Mutating a minibinder against an HPF/RaiA family protein

The target is an HPF/RaiA family ribosome-associated protein from Planctomycetia.

Target sequence: MWVEVIGRGVEVDEAVRYRVERRLRFALGRFGGVLGRVAVHSADVNGPRGGVDKQCRVVADVTGCGYGPVVVQNAAADLAALIDRAADRAGRAVRRRMNRARLSGWRAAPAASEGN

Starting binder sequence: SEEDEEVERQFRKLLREQGLSVKKGRRILERFGAKTYADLRSMIRSSPSEELFDRVVDFVAELLDEPDN

Here is the predicted structure of the unmutated complex.
């Protein structure tokens, strides 16, 4: 897998990029054999109105599952917490996608034991 | 039958690969009123819609989220 961090309307500073990449490798590293591109889109959404003003969207390409990419989106006021939560949700979403793919394969597989 | 035994084996392998315990596997059977995993697969395959399969996928996902497999 490879991680790409994309700013929407703002530049992504190097410290933020490093944190995103590190947290996504922790959350998704065990799935590296089935992940292609992992794109992270970062935006500042509410601006001067305050409150929850940052958004993080993770798009993870999962090879061979046939359901398209895994997409999670979070919003928060605290950027560090936002990144951490987005990474955790991405990891759980990929795990759930792999569950569906495995069950689909089991449902469809030939019942006859030809290799035995 | 040999077909049923293979279906059982495939599902048990699927559970192990995902870290799901034998107890969690039995809860799947109980939840859907199946005697064996082969029965469950037959129920799913004979269903006219995706509804049963989606319910099974969702319940297995719930078991994956439980802290103790």
């Amino acid at each position: 897998m490879w991680v790409e961090v994309i700013g929407r309307g703002v530049e992504v500073d190097e410290a933020v990029r490093y944190r995103v990449e590190r947290r996504l490798r922790f959350a998704l590293g065990r799935f590296g054999g089935v992940l292609g591109r992992v794109a992270v889109h970062s935006a500042d959404v509410n601006g001067p109105r305050g409150g929850v003003d940052k958004q993080c969207r993770v798009v993870a390409d999962v090879t061979g599952c046939g359901y398209g990419p895994v997409v999670v989106q979070n919003a928060a006021a605290d950027l560090a917490a936002l990144i951490d939560r987005a990474a955790d949700r991405a990891g759980r979403a990929v795990r759930r996608r792999m569950n569906r793919a495995r069950l689909s394969g089991w449902r469809a597989a030939p019942a006859a034991s030809e290799g035995n | 039958s040999e077909e049923d035994e293979e279906v059982e084996r495939q599902f048990r392998k699927l559970l192990r690969e995902q870290g799901l315990s034998v107890k969690k596997g039995r809860r799947i059977l109980e939840r859907f009123g199946a005697k064996t995993y082969a029965d469950l697969r037959s129920m799913i395959r004979s269903s006219p819609s995706e509804e049963l399969f989606d319910r099974v996928v969702d319940f297995v996902a719930e078991l994956l989220d439980e802290p103790d497999n």

All structures and binding outcomes here are computed predictions, and none has been measured in an experiment.

Problem 1. Could Y37H, in the binder's third helix, give it a tighter hold on the target?

Solution. No, the predicted hold stays similar. Binder Tyr37 only grazes target Trp106, and histidine does likewise, so the choice of ring seems to matter little. Elsewhere, binder Phe11 loses its packing against target Leu103. The starting design remains the parent, the best design so far, on which the next step is made.

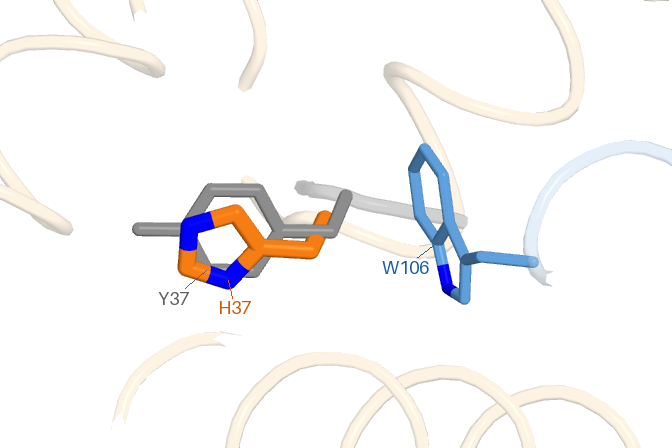
Y37H beside target Trp106, with the old side chain in gray, the new one in orange and the target in blue. In every panel, a dashed line is a polar contact in that particular model; only those that persist from model to model count as bonds in the text.

Problem 2. Assess whether R9T, in the binder's first helix, damages binding.

Solution. It doesn't; predicted binding is stable. Neither Arg9 nor Thr9 of the binder makes a lasting contact with the target, which probably explains why the charge is dispensable. The parent is unchanged.

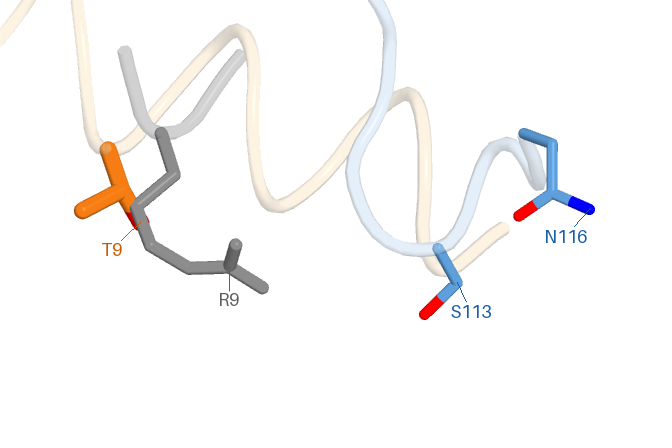
R9T, shown with target Ser113 and Asn116.

Problem 3. Does R41Q, in the binder's third helix, tend to improve or spoil binding?

Solution. In the model it seems to do neither. Binder Arg41 hydrogen-bonds to the backbone of target Trp106, Arg107 and Ala109, and lies against Trp106 and Arg107. The shorter glutamine retains only the bond and packing with Trp106. Meanwhile, binder Arg45 picks up the target's Ala109 backbone and binder Gln18 bonds to target Arg102, which may compensate, although binder Val57 loses a backbone bond to target Asn99. The parent keeps Arg41.

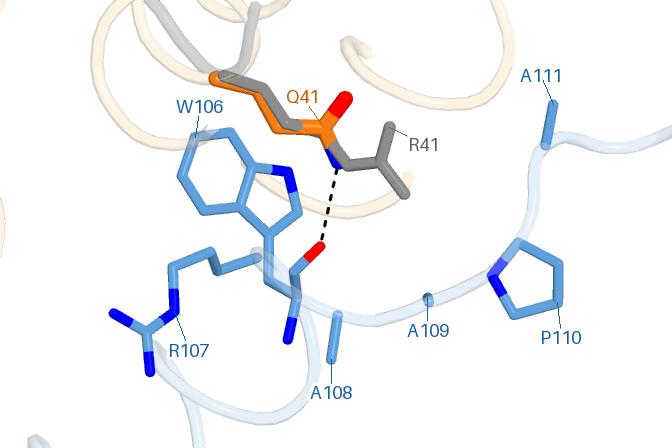
R41Q with the target stretch from Trp106 to Ala111.

Problem 4. Predict the effect of D65T, in the binder's fourth helix, on complex formation.

Solution. Complex formation is predicted to be essentially unaffected. Binder Asp65 forms a salt bridge with target Arg96, whereas the neutral threonine merely brushes target Arg95. That bridge apparently contributes little in this parent. The mutation is not carried forward.

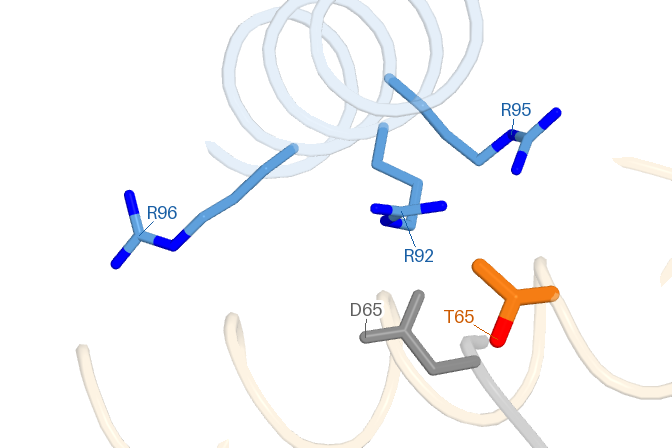
D65T with target Arg92, Arg95 and Arg96.

Problem 5. Does L64Q, in the fourth helix, make this a weaker binder?

Solution. No, it is predicted to be a stronger one. Binder Leu64 rests against target Arg95 and Asn99, but its hydrocarbon side chain cannot hydrogen-bond to either. Glutamine bonds to both and still leans on Arg95, so an amide probably suits this polar patch better. Nearby, binder Val57 trades its contacts with target Asn99 and Leu103 for packing against Arg96, and binder Val60 eases off Asn99. The L64Q design becomes the parent.

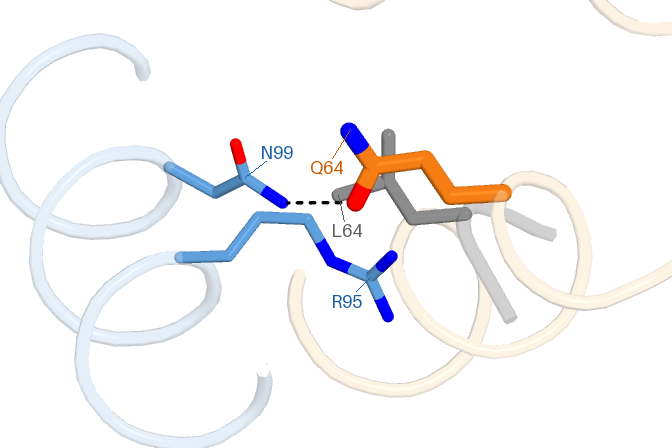
L64Q with target Arg95 and Asn99.

Problem 6. Could Q64N, at the same binder position, tighten the hold?

Solution. No, the modelled hold is looser. The hydrogen bonds from binder Gln64 to target Arg95 and Asn99 give way to glancing contact. Asparagine has the same amide on a chain one methylene shorter, which suggests that reach matters as well as polarity. Binder Val60 gains packing against target Leu103, apparently too little to compensate. Gln64 stays.

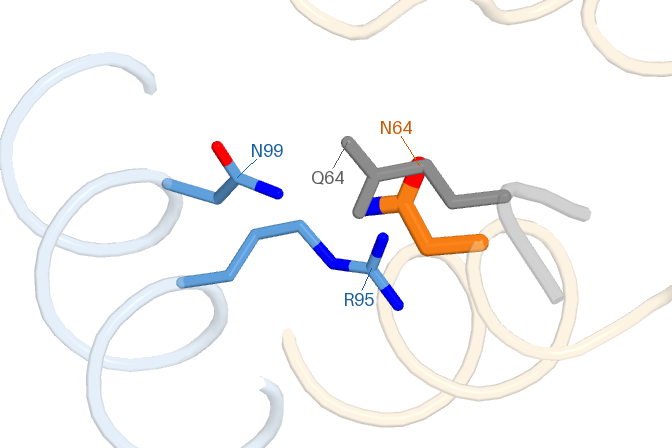
Q64N with target Arg95 and Asn99.

Problem 7. Assess whether Q10E, in the binder's first helix, harms binding.

Solution. It doesn't; computed binding holds steady. Binder Gln10 and its glutamate replacement both just skim target Trp106. An acid might seem useful against an arginine-rich surface, but this one finds no salt-bridge partner on the target. The parent is retained.

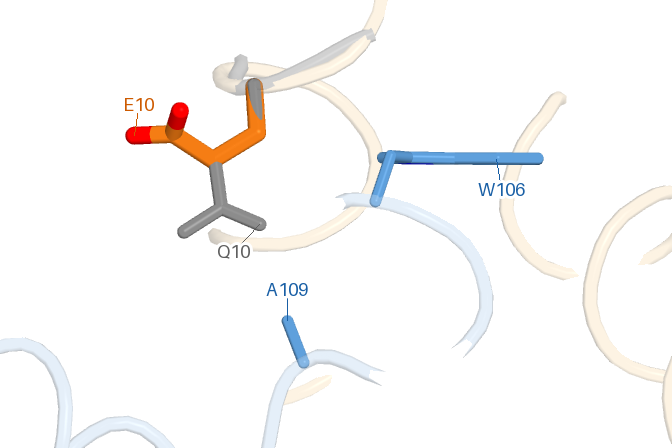
Q10E with target Trp106 and Ala109.

Problem 8. Please say whether R41K, in the binder's third helix, tends to improve or spoil binding.

Solution. It is predicted to spoil it badly. Lysine keeps the positive charge and some packing against target Trp106, but loses the bonds that binder Arg41 makes to the backbone of target Trp106, Arg107 and Ala109. Binder Val7 also loses its backbone bond to Trp106, and binder Leu14 its packing there, though binder Ile44 and Arg45 now lie against that residue. The backbone bond from Arg45 moves from target Arg107 to Gly105.

Since neutral glutamine is tolerated and retains the Trp106 bond, hydrogen bonding to this backbone seems more important than charge. The mutation is dropped.

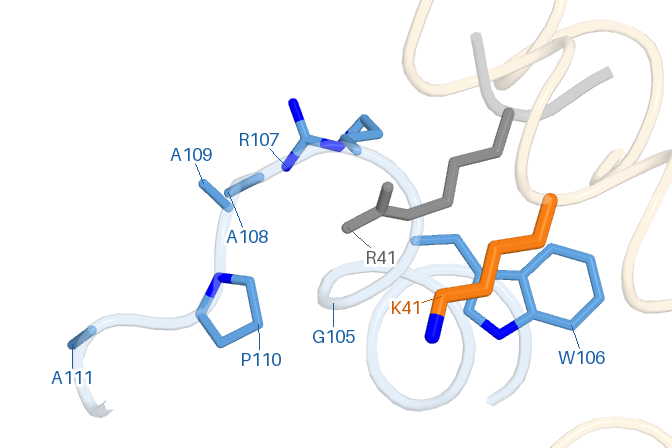
R41K with the target stretch from Gly105 to Ala111.

Problem 9. Predict how A61G, in the binder's fourth helix, affects complex formation.

Solution. Complex formation is predicted to be favoured. In the parent, binder Ala61 hardly meets target Arg95, whereas Gly61 makes a backbone hydrogen bond with it. Binder Val57 also regains its packing against target Leu103. Glycine usually costs helix stability, but removing the methyl group may let the target's arginine approach the main chain. The new parent carries both L64Q and A61G.

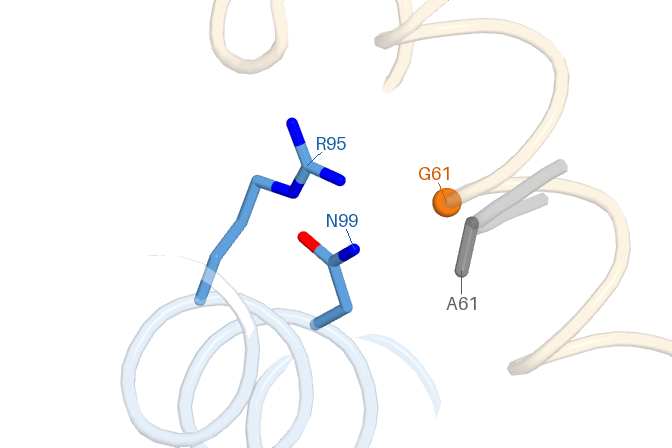
A61G with target Arg95 and Asn99.

Problem 10. Does Q18Y, in the first helix, weaken the binder's grip on the target?

Solution. No, predicted binding is about unchanged. Binder Gln18 has only slight contact with target Asn99 and Arg102. Tyrosine hydrogen-bonds to the Asn99 backbone and settles against target Asn99, Arg102 and Leu103. These additions look helpful, and the contacts do not explain why no gain follows. The parent keeps Gln18.

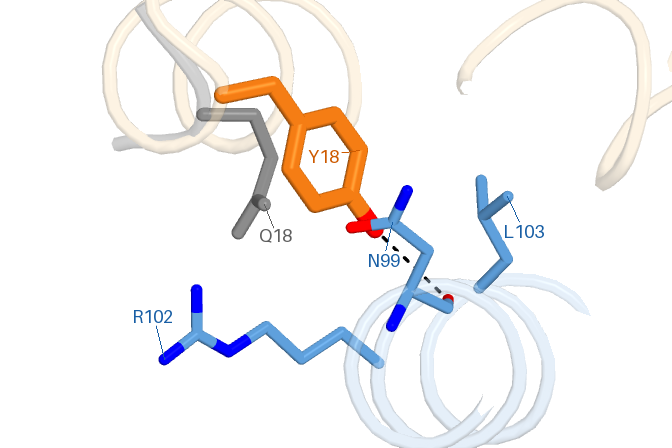
Q18Y with target Asn99, Arg102 and Leu103.

Problem 11. Could R41E, in the third helix, give the binder a firmer hold?

Solution. No, a looser hold is predicted. Glutamate still touches target Trp106, but the bonds from binder Arg41 to the target backbone disappear. Binder Val7 lets go of Trp106, and binder Arg45 shifts its bonding from the backbone of target Arg107 to that of Gly105 and Trp106.

A carboxylate cannot donate hydrogen bonds to backbone carbonyls as arginine and glutamine can. Charge alone would not explain the series, since positive lysine fares badly too, so the likelier common cause is the lost bond to Trp106. Arg41 stays.

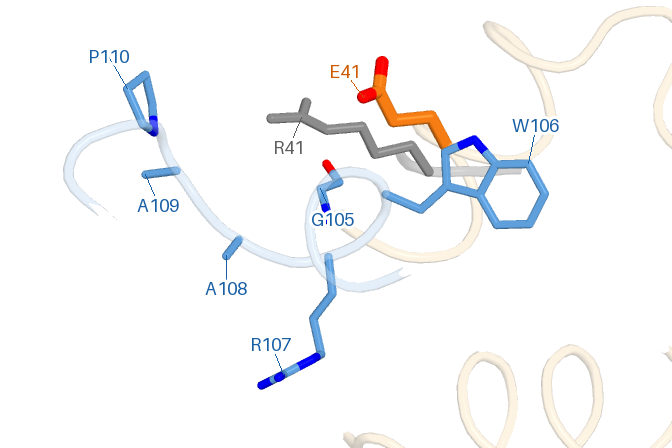
R41E with the target stretch from Gly105 to Pro110.

Problem 12. Would V60Q, in the binder's fourth helix, tend to improve or spoil binding?

Solution. The prediction suggests neither. Binder Val60 sits at the fringe of target Asn99 and Leu103, and glutamine engages them no further. Elsewhere, binder Glu17 gains a salt bridge to target Arg102, and binder Val56 and Val57 gain packing against target Leu103 and Asn99 respectively, while binder Phe11 comes off Leu103. These shifts may offset one another. The parent stands.

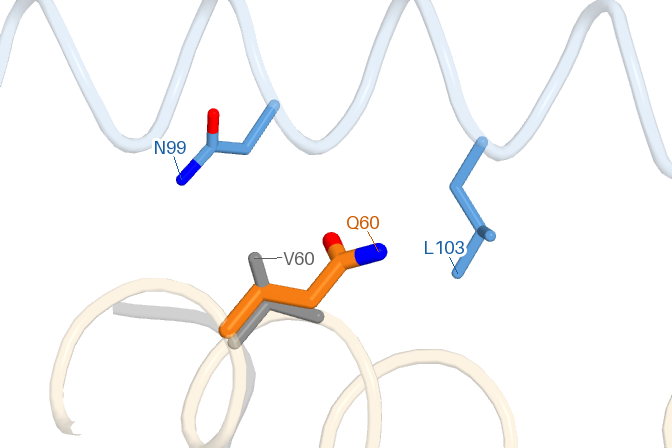
V60Q with target Asn99 and Leu103.

Problem 13. Predict the outcome of L14I, in the binder's first helix, for complex formation.

Solution. It is predicted to leave complex formation much as it is. Binder Leu14 nestles against target Arg102, Leu103 and Trp106, and its isomer isoleucine covers the same residues, although binder Val57 loses contact with Leu103. This largely hydrophobic patch appears to accept either branching pattern. Leu14 is kept.

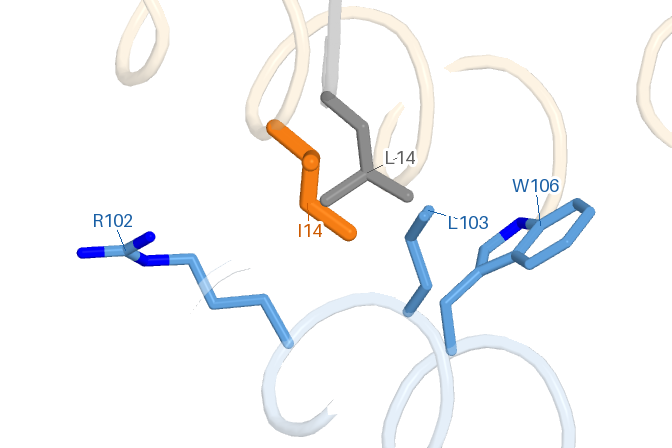
L14I with target Arg102, Leu103 and Trp106.

Problem 14. Does E50P, in the fourth helix, make the design a weaker binder?

Solution. No, modelled binding is about the same. Binder Glu50 forms salt bridges with target Arg100 and Arg107, while proline only brushes Arg100. The contacts do not show why this loss is tolerated, though exposed salt bridges often contribute little because water competes for the charges. The parent keeps Glu50.

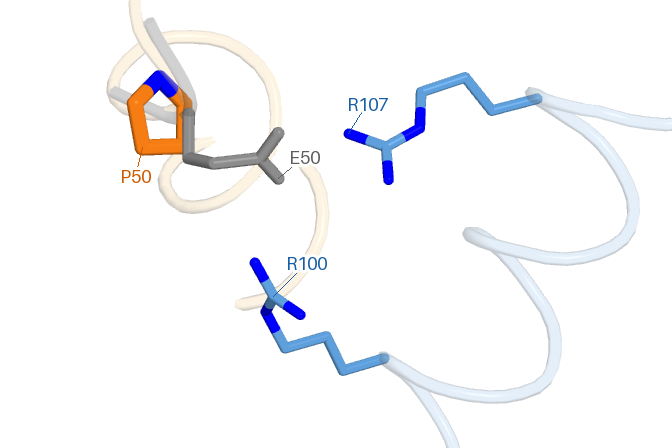
E50P with target Arg100 and Arg107.

Problem 15. Could Q64S, in the fourth helix, tighten the binder's hold?

Solution. No, the predicted hold is far looser. Binder Gln64 hydrogen-bonds to target Arg95 and Asn99 and lies along Arg95, but serine keeps no stable contact with the target. Its hydroxyl can form hydrogen bonds, so, as with asparagine, the likely shortcoming is length. The mutation is discarded.

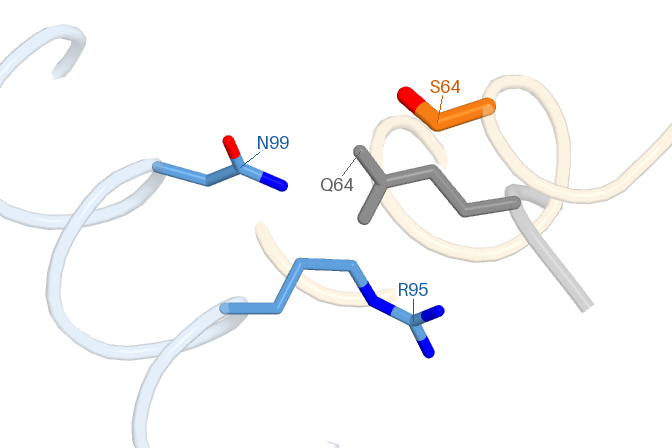
Q64S with target Arg95 and Asn99.

Problem 16. Assess whether E50D, in the binder's fourth helix, damages binding.

Solution. It doesn't; binding is expected to stay level. Aspartate is shorter than binder Glu50 but preserves the salt bridges to target Arg100 and Arg107. Together with the proline result, this suggests a permissive position. The parent is unchanged.

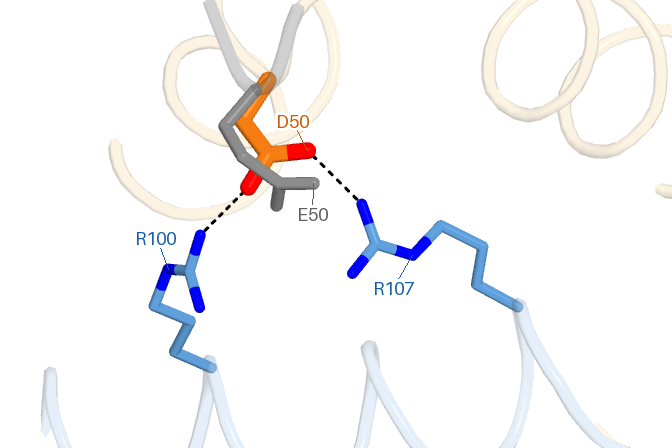
E50D with target Arg100 and Arg107.

The best design overall carries L64Q and A61G. It is predicted to bind far better than the starting design, and its interface is modelled with confidence.

Final binder sequence: SEEDEEVERQFRKLLREQGLSVKKGRRILERFGAKTYADLRSMIRSSPSEELFDRVVDFVGELQDEPDN

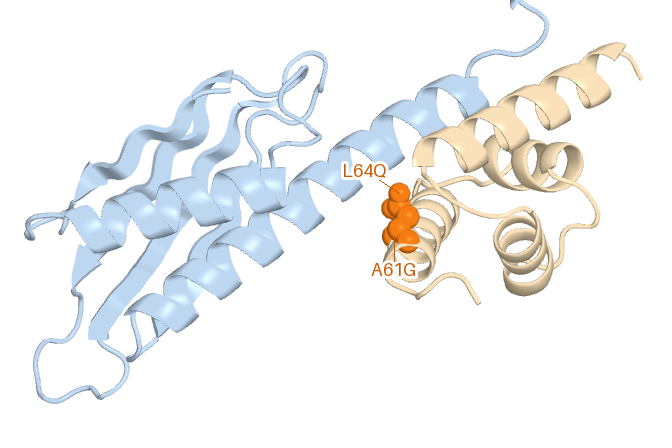
The whole final complex, with the target in pale blue, the binder in pale orange and the mutated binder positions, Gly61 and Gln64, as orange spheres.

The predictions favour a binder that hydrogen-bonds to the target on both sides of a hydrophobic patch. On one side, target Arg95 and Asn99 are best served by the long amide of binder Gln64, with glycine preferred to alanine at binder position 61. On the other, the target backbone around Trp106 calls for a well-placed donor at binder position 41, either arginine or, in the one parent tested, glutamine.

Between them, binder Val7, Phe11, Leu14, Ile44, Phe53 and Val57 supply nonpolar packing around target Leu103, Trp106 and the neighbouring arginines, although only position 14 is varied here. Binder Glu50, Asp54, Asp58 and Asp65 pair with target arginines, yet replacing the acid at 50, or at 65 in the starting design, makes little predicted difference. The same holds for the mutations tried at binder positions 9, 10, 18, 37 and 60.

The predictions argue against shortening binder Gln64 to asparagine or serine, and against replacing binder Arg41 with lysine or glutamate. At these positions, keeping the polarity or the charge appears insufficient unless the side chain still makes hydrogen bonds to the target.